# Interface mutations in a minibinder against a cyanobacterial carrier domain-containing protein

## The starting interface

The starting design was an 80-residue helical minibinder modelled against a carrier domain-containing protein from Cyanobacteriota, of which the sequence used may be a single domain. All structures and binding effects described here came from computation, not experiment.

Target sequence: MLTTLGKPSSLLHEIRLEKVGEWNLFKFSDTLQLLMESLLEKKKADQLTLEEIVEFETIGELDRIFTYINAMIVAQNANQ

Starting binder sequence: SEEEFIEDLYDFLEEFLEEAKEKLEKIKNPRLKRKLRKVIEEIEKDVKDGKLSKEELAQKIIVLYQEVEKVEEEEEEEEQ

This is the structural model for those sequences.
């Protein structure tokens, strides 16, 4: 069964822009953060379903993607 | 791997662009709608021409998304 996490648009409402100093950076919502923490606990207990494994890995990929995007935002503003 | 990250980044950028297009169709101000549609068309042309680095593409799509979301939020507040 495919999860909605294969479509980043389904997660964009869980990712918000927050002003940090002179930058507008993307942040995970509290809901998405709690979901990540819940999936991590299930992983430690070896209780993830196949769908939850995909969900956990997709959230990790989102974190890498938005770390990259936030770095670009910081670099853009520094050059202005 | 770096190749997998780049592929995932492009997938997310495509989803950001598609989400921006969806939000744009909901924008009621016709001047802003035409302006933002023109920005989308320029991005898609630049992608087709192969003239953008991944960083340049990401920057353009993220700025577009931020602008569309801002207009959407402003119109929702006005409707209240």
């Amino acid at each position: 069964m495919l999860t909605t996490l294969g479509k980043p648009s389904s997660l964009l409402h869980e990712i918000r822009l927050e002003k940090v100093g002179e930058w507008n950076l993307f942040k995970f919502s509290d809901t998405l953060q709690l979901l990540m923490e819940s999936l991590l606990e299930k992983k430690k207990a070896d209780q993830l379903t196949l769908e939850e494994i995909v969900e956990f890995e997709t959230i990790g990929e989102l974190d890498r993607i938005f770390t990259y995007i936030n770095a670009m935002i910081v670099a853009q503003n520094a050059n202005q | 791997s770096e190749e997998e990250f780049i592929e995932d980044l492009y997938d997310f950028l495509e989803e950001f662009l598609e989400e921006a297009k969806e939000k744009l169709e909901k924008i009621k101000n016709p001047r802003l709608k035409r302006k933002l549609r023109k920005v989308i068309e320029e991005i898609e042309k630049d992608v087709k021409d192969g003239k953008l680095s991944k960083e340049e593409l990401a920057q353009k799509i993220i700025v577009l998304y931020q602008e569309v979301e801002k207009v959407e939020e402003e119109e929702e507040e006005e409707e209240q």

The binder met the target with its first and third helices. On helix 1, Phe5, Leu9 and Phe12 covered a helical surface formed by target Leu62, Arg64, Ile65 and Tyr68. Binder Asp8 lay near the like-charged target Glu61, and binder Phe16 and Glu19 rested on target Leu12. On helix 3, Glu55 and Ala58 met target Met72, Ile62 met target Phe26 and Ile69, and Gln66 reached target Leu17 on a strand.

Each variant carried several binder mutations and was compared with its parent, the best design at that point. No mutation was tested alone, so the reasons offered are inferences.

## Helix 1 and its neighbours on the helical face

The first variant was Phe5Tyr/Ala58Leu/Gln66Phe. In the parent, Phe5 lay against target Arg64, Ile65 and Tyr68, Ala58 against target Met72, and Gln66 against target Leu17. Predicted binding was reduced, and the variant could not be placed reliably on the target. All three side chains had grown, so crowding was plausible, but there were no contacts to confirm it.

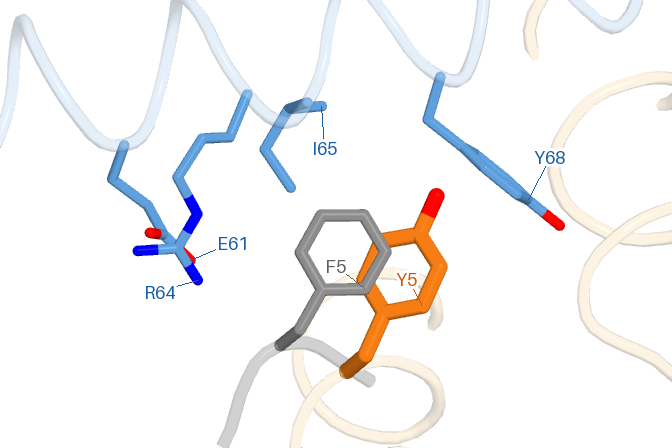
Phe5Tyr overlaid on the parent's pose, with the old side chain in gray, the new one in orange, and target Glu61, Arg64, Ile65 and Tyr68 in blue. Only one of the repeated predictions is pictured each time, with dashes for its possible hydrogen bonds; a bond that most other predictions lack is treated as absent in the text.

Phe12Asn/Glu55Arg replaced a ring that covered target Leu62 and Ile65 and reversed a charge beside target Met72. Computed binding went down, again without a dependable pose. A small, polar asparagine would probably be a poor substitute for phenylalanine against two aliphatic side chains.

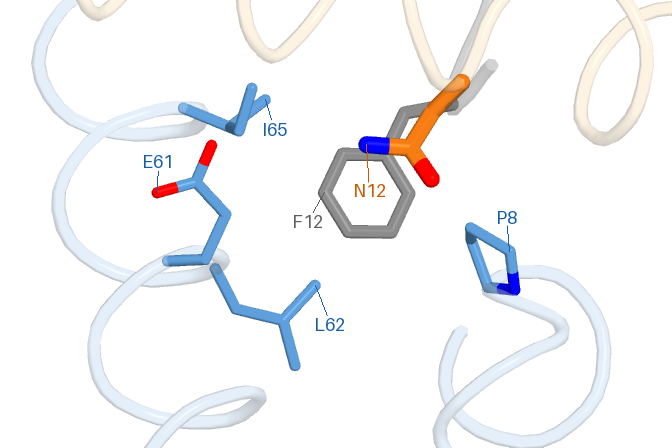
Phe12Asn overlaid on the parent's pose, near target Pro8, Glu61, Leu62 and Ile65.

Glu19Asp/Lys35Arg/Glu42Val shortened the acid resting on target Leu12 and changed two helix 2 residues that had no consistent target contact. Predicted binding was greatly improved, and this variant became the parent. Asp19 formed a hydrogen bond to target Ser9, while Arg35 and Val42 stayed out of the interface. Binder Lys54 and Ala58 now met target Tyr68, which binder Leu9 had left, and binder Ile61 gained contact with target Ile69. Losing one methylene probably placed the carboxylate where it had a polar partner instead of a leucine, although indirect effects from helix 2 could not be excluded.

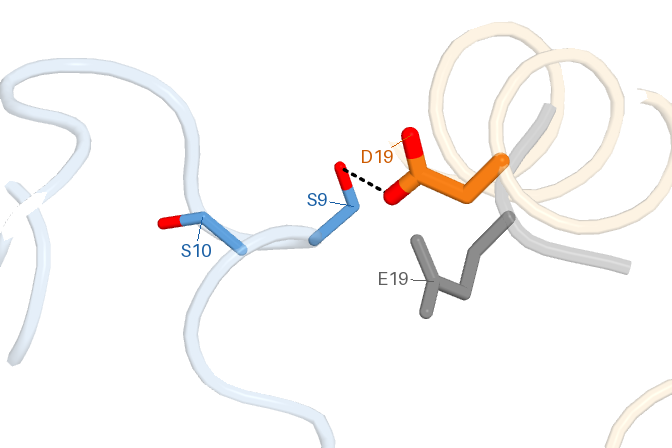
Glu19Asp beside target Ser9 and Ser10, with the earlier binder overlaid on the new pose.

In this parent, Phe12 sat among target Pro8, Ser9, Leu12, Leu62, Ile65 and Phe66, and Lys54 lay along target Tyr68. Phe12Trp/Lys54Trp put an indole at both sites. Computed binding fell sharply, and no reliable complex emerged. The enclosed site around position 12 may have had no room for a second ring.

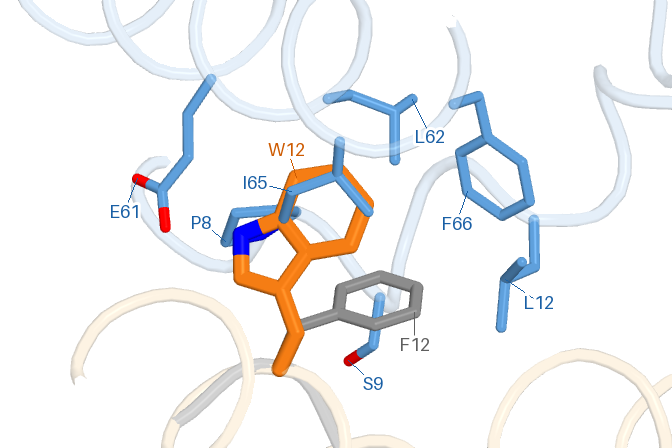
Phe12Trp overlaid on the parent's pose, among target Pro8, Ser9, Leu12, Leu62, Ile65 and Phe66.

Glu15Ala/Ala58Glu/Ile61Lys altered both contacting helices. Glu15 had grazed target Lys7, Pro8 and Ser9, Ala58 had met target Tyr68 and Met72, and Ile61 had met target Ile69. The result was a large reduction in predicted binding, with the binder's position left uncertain. A likely cause was the placement of two charges against nonpolar surface, where they would shed water without gaining a partner.

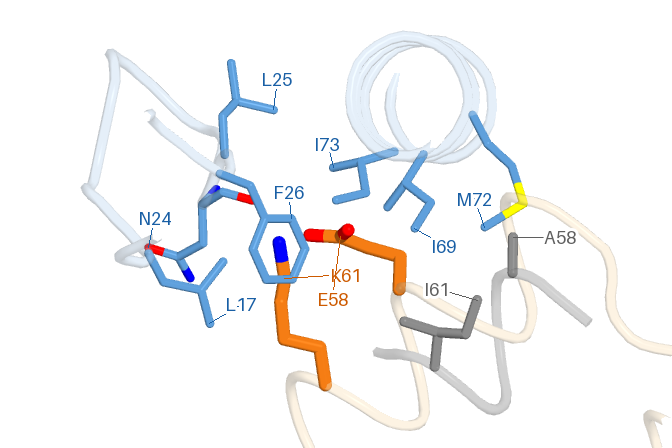
Ile61Lys and Ala58Glu overlaid on the parent's pose, near target Phe26, Ile69, Met72 and Ile73.

Phe5Leu/Glu15Ala paired the same truncation near target residues 7 to 9 with replacement of the ring lying on target Arg64, Ile65 and Tyr68. Computed binding went down. Leu5 kept only target Tyr68, and Ala15 just brushed target Ser9. Binder Asp8 gained a salt bridge to target Arg64 and binder Leu9 regained target Tyr68, but these apparently did not make up for the broad coverage of the phenyl ring.

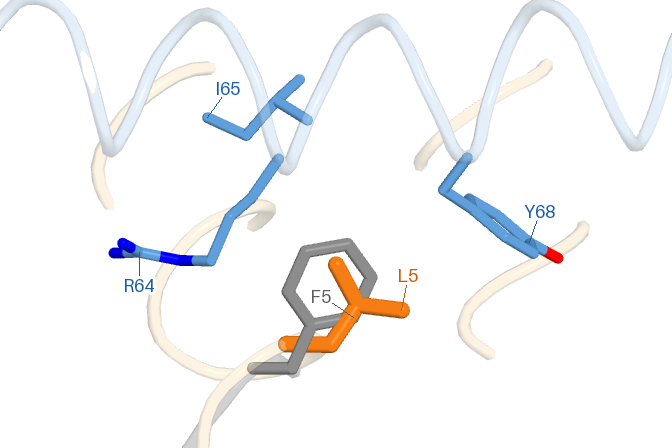
Phe5Leu with target Arg64, Ile65 and Tyr68.

## Helix 3 and the target strands

Lys54Gly/Gln66Tyr removed the side chain lying on target Tyr68 and enlarged one that only skimmed target Leu17. Predicted binding was essentially unchanged, and the parent was kept. Gly54 made little contact with target Tyr68, but Tyr66 settled against target Leu17. Target Tyr68 also gained contact with binder Leu9 and a backbone hydrogen bond with binder Glu55. Gains and losses may have cancelled, or neither position mattered much.

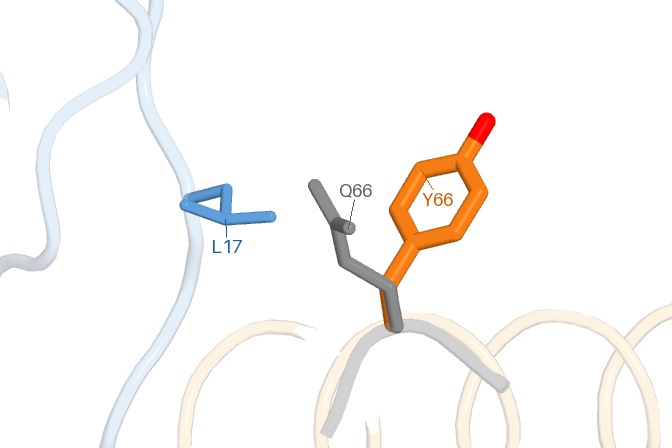
Gln66Tyr next to target Leu17.

Two aromatic residues were exchanged in Phe16Val/Tyr65Ile. Phe16 had rested on target Leu12, while Tyr65 had contacted target Leu12, Leu17 and Phe26 and hydrogen-bonded to the backbone of target Ile15. Predicted binding was reduced. Val16 scarcely reached target Leu12, and the new isoleucine met target Phe26 and Phe66 without the backbone bond. Binder Asp19 traded its bond to target Ser9 for contact with target Leu12, and binder Gln66 closed on target Leu17. The shorter, branched side chains probably could not span the space the rings had filled.

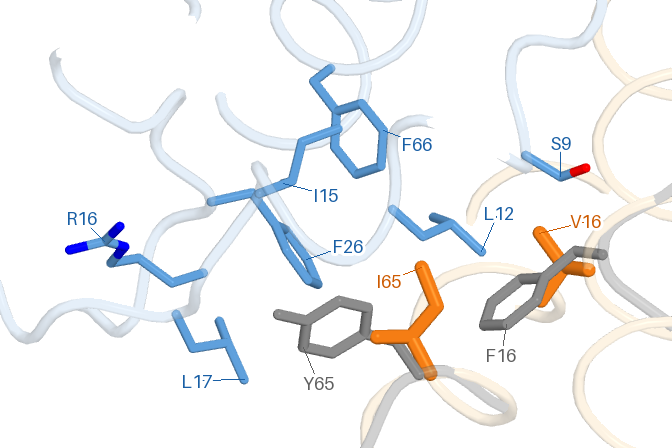
Tyr65Ile and Phe16Val with target Leu12, Ile15, Leu17, Phe26 and Phe66.

## Around target residues 7 to 12

Phe12Leu/Gln59Phe changed the ring seated between the target's Pro8 to Leu12 segment and its Leu62 to Phe66 segment, along with a glutamine at the fringe of target Met72 and Gln76. Computed binding dropped steeply. The new leucine retained only target Phe66, Phe59 remained marginal, and the bond from binder Asp19 to target Ser9 disappeared. Leucine seemed unable to bridge the two target helices, suggesting that this site needed shape as well as hydrophobicity.

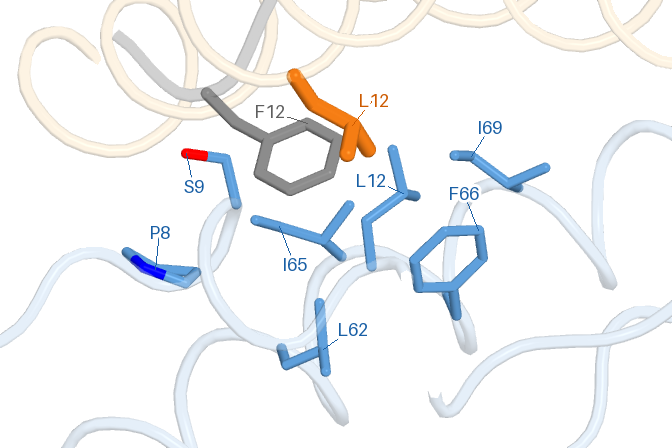
Phe12Leu among target Pro8, Ser9, Leu12, Leu62, Ile65 and Phe66.

Glu15Thr/Phe16Tyr altered adjacent residues, the first lightly touching target Lys7, Pro8 and Ser9 and the second lying on target Leu12. Predicted binding was strongly reduced. Thr15 grazed target Ser9, and Tyr16 contacted both target Ser9 and Leu12. Binder Asp19 and Tyr65 each lost their hydrogen bond, and Tyr65 also left target Leu17. The added hydroxyl may have disturbed the geometry that both bonds required.

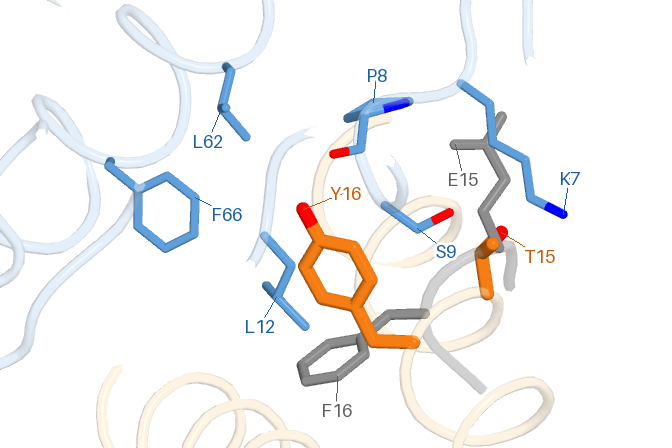
Phe16Tyr and Glu15Thr near target Lys7, Pro8, Ser9 and Leu12.

In Glu15Trp/Glu55Leu/Gln66Asn, the same peripheral glutamate was replaced together with the acid on target Met72 and the glutamine skimming target Leu17. Computed binding went down by a wide margin. Trp15 lay on target Pro8, while Leu55 and Asn66 touched what their predecessors had. Binder Leu9 picked up target Tyr68, but binder Phe12 and Asp19 both lost target Ser9. The bulky indole may have held helix 1 away from this segment, and it also removed a negative charge near target Lys7.

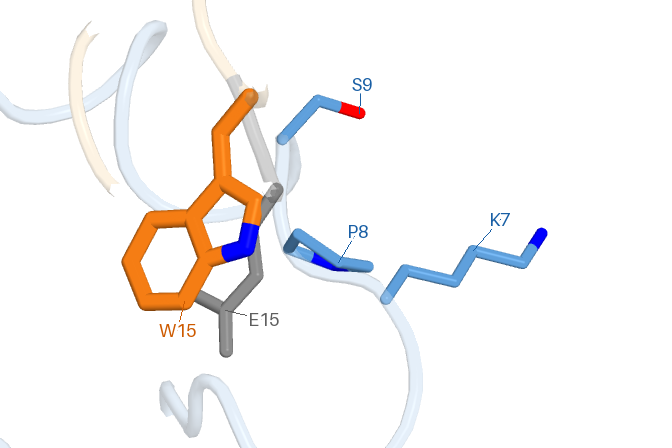
Glu15Trp beside target Lys7, Pro8 and Ser9.

Asp19Leu/Gln66Met put nonpolar side chains in place of the hydrogen-bond partner of target Ser9 and the glutamine near target Leu17. A large fall in predicted binding followed. Leu19 lay against target Leu12, and Met66 against target Ile73. Binder Leu9 moved from target Ile65 to Tyr68 and binder Phe16 reached target Phe26, while binder Phe12 lost target Ser9 and binder Ala58 lost target Tyr68. The new hydrophobic contacts apparently could not replace the polar one.

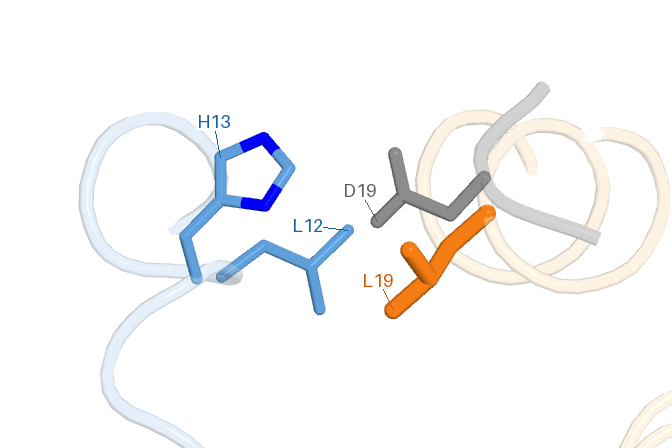
Asp19Leu near target Leu12 and His13, with the earlier binder overlaid on the new pose.

Leu9Ile/Asp19Ala changed the leucine on target Ile65 and trimmed the aspartate bonded to target Ser9. Predicted binding was much reduced, and the binder shifted on the target. Ile9 contacted target Ile65 and Tyr68 and binder Glu55 reached target Gln76, but Ala19 only brushed target Ser9. Binder Phe12 lost that serine, and binder Lys54 and Ala58 lost target Tyr68. As with the leucine variant, the result suggested that Asp19 helped set the register of the whole interface, although the branching of Ile9 may have contributed.

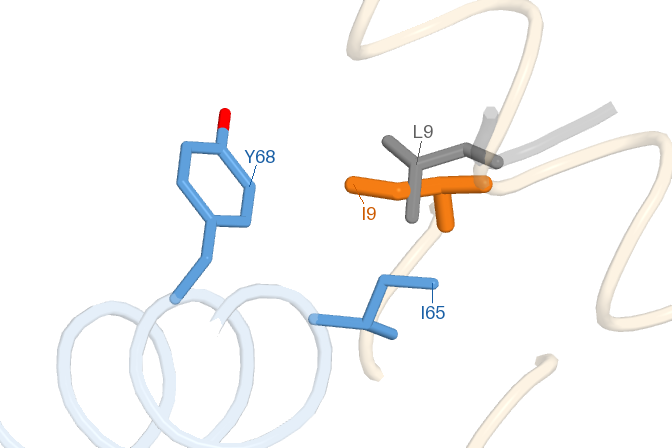
Leu9Ile with target Ile65 and Tyr68.

## The Phe26 and Ile69 patch of the target and its surroundings

Glu15Asp/Ile62Thr shortened the acid at the edge of target Lys7, Pro8 and Ser9 and replaced an isoleucine touching target Phe26, Ile69 and Ile73. Computed binding went up, and the variant was carried forward as the parent. Asp15 lay against target Lys7, Thr62 kept only target Phe26, and binder Gln66 made fuller contact with target Leu17. In this model, binder Asp19 had a salt bridge to target Lys7 as well as its bond to Ser9. A closer fit of the two acids around the lysine was a plausible cause; the thinner contacts at position 62 offered no explanation.

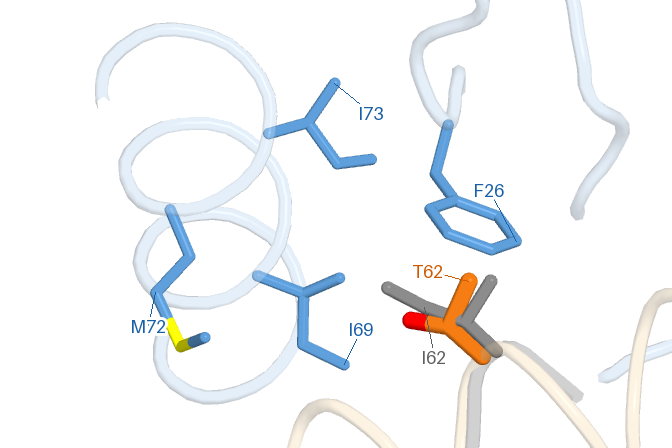
Ile62Thr with target Phe26, Ile69, Met72 and Ile73.

Ile61Phe/Tyr65Met enlarged the residue on target Ile69 and replaced the tyrosine that engaged target Leu12, Leu17, Phe26 and the Ile15 backbone. Predicted binding was markedly reduced. Phe61 spread over target Leu12, Phe66 and Ile69, and Met65 touched target Ile15 and Phe26 without a hydrogen bond. Binder Glu55 gained a backbone hydrogen bond with target Tyr68, but binder Asp19 lost both polar links. The missing hydroxyl and a wedging effect of the new ring could each have contributed.

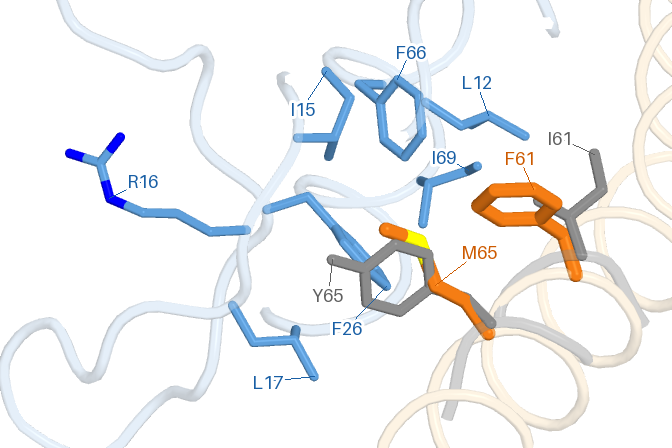
Tyr65Met and Ile61Phe among target Leu12, Ile15, Leu17, Phe26, Phe66 and Ile69.

Ile6Val/Gln59Asn shortened one residue with no lasting target contact and another that grazed target Gln76. Computed binding stayed about level, so the parent was retained. Neither new side chain made a regular contact, consistent with both lying outside the working interface.

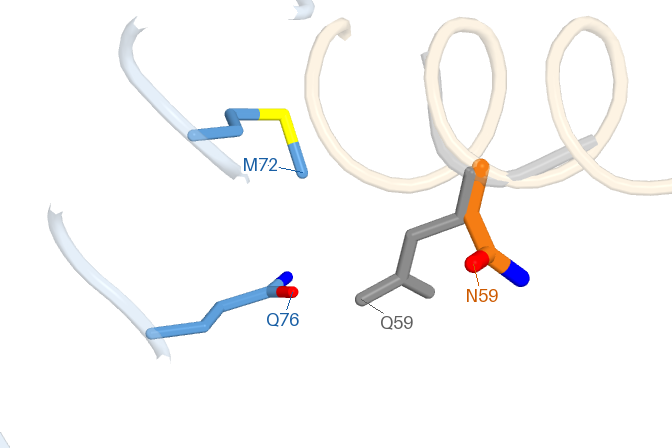
Gln59Asn near target Met72 and Gln76.

Phe5Ile/Ile61Trp/Tyr65Phe changed the ring on target Ile65 and Tyr68, the isoleucine on target Ile69, and the tyrosine bonded to the backbone of target Ile15. Computed binding went down substantially. Ile5 held only target Tyr68, Trp61 contacted target Leu12, Phe26, Phe66 and Ile69, and Phe65 lay on target Ile15, Leu17 and Phe26 with no hydrogen bond. Binder Leu9 moved from target Ile65 to Tyr68 and binder Ala58 gained target Ile69, while binder Phe12 lost target Ser9 and binder Asp19 lost its salt bridge. Once more, a large residue at position 61 touched more of the target but may have displaced more useful interactions.

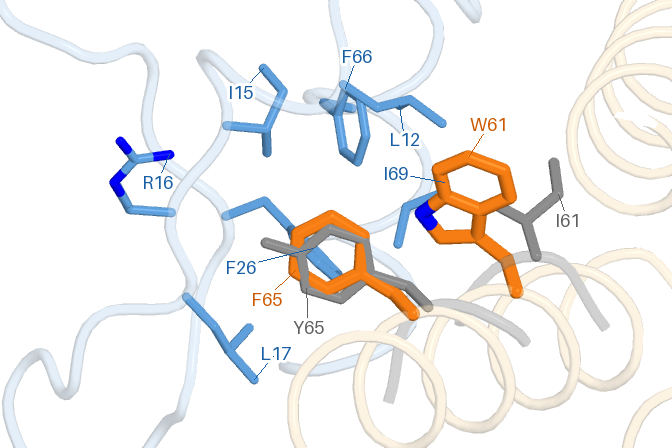
Tyr65Phe and Ile61Trp among target Leu12, Ile15, Leu17, Phe26, Phe66 and Ile69.

## The rim and outer surface

Lys23Ile/Arg34Lys/Gln59Asn combined mutations at two positions lacking regular target contact with the earlier shortening near target Gln76. Predicted binding was effectively unchanged, and the mutations were not kept. None of the new residues engaged the target consistently, which probably explained the lack of effect.

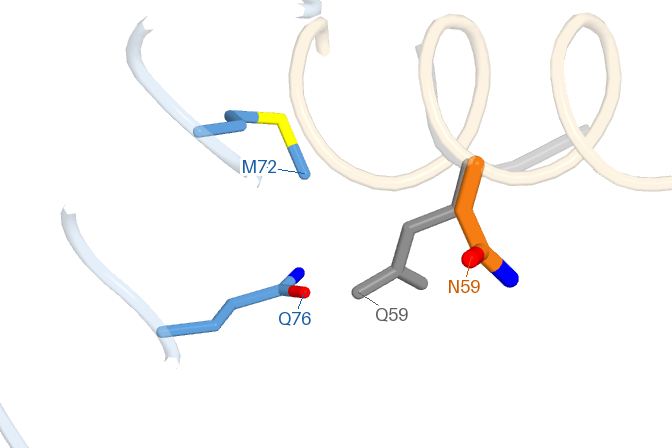
Gln59Asn with target Met72 and Gln76.

Asp8Met/Glu55Lys removed the acid beside target Glu61 and reversed the charge of the residue on target Met72. There was no appreciable change in computed binding, and the parent stood. Met8 lay against target Glu61 and Ile65, Lys55 kept target Met72, and binder Gln66 lost target Leu17. Repulsion at position 8 may have cost little, and the methionine contact probably relied on methylene groups that glutamate and lysine share.

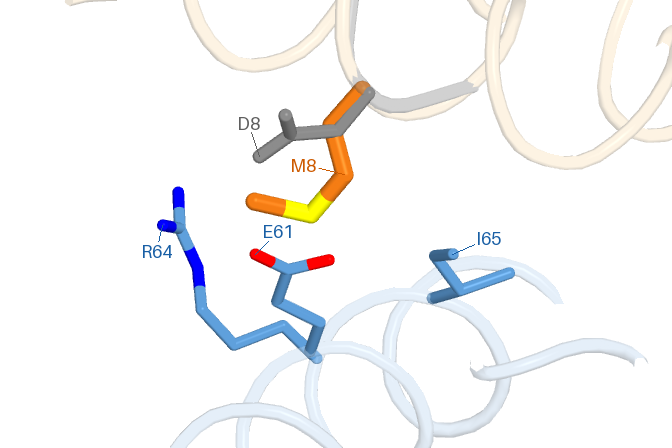
Asp8Met beside target Glu61, Arg64 and Ile65.

## The complete interface

The best design overall was Glu15Asp/Glu19Asp/Lys35Arg/Glu42Val/Ile62Thr. Its predicted binding was greatly improved over the starting design, and its interface was modelled with confidence.

Final binder sequence: SEEEFIEDLYDFLEDFLEDAKEKLEKIKNPRLKRRLRKVIEVIEKDVKDGKLSKEELAQKITVLYQEVEKVEEEEEEEEQ

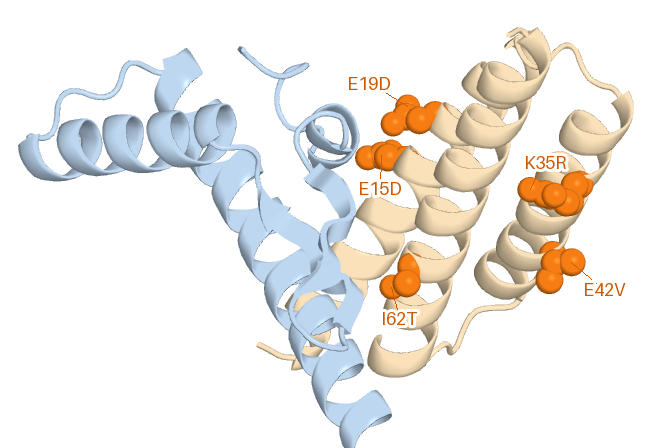
The whole final complex, with the target in pale blue, the binder in pale orange, and side chains that differ from the start as orange spheres.

The predictions favored a closely fitted hydrophobic centre bordered by specific polar contacts. On binder helix 1, they favored phenylalanine at position 12 between two target helices, at position 5 over target Ile65 and Tyr68, and at position 16 on target Leu12. Short acids suited binder positions 15 and 19 beside target Lys7, with Asp19 also bonding to target Ser9. On helix 3, they favored a small Ala58, a medium-sized aliphatic Ile61 on target Ile69, and Tyr65, whose ring covered target Leu12, Leu17 and Phe26 while its hydroxyl reached the target Ile15 backbone. Binder positions 8, 54, 55, 59 and 66 each tolerated at least one substitution, and position 62 accepted threonine.

With the caveat that mutations were always tested in combination, the predictions disfavored replacing the three phenylalanines, even with other aromatics, adding bulk or charge at binder positions 58 and 61, and removing the Tyr65 hydroxyl or either acid near target Lys7. Every variant that lost the hydrogen bond from binder Asp19 to target Ser9 had reduced predicted binding, whatever hydrophobic contact it gained elsewhere.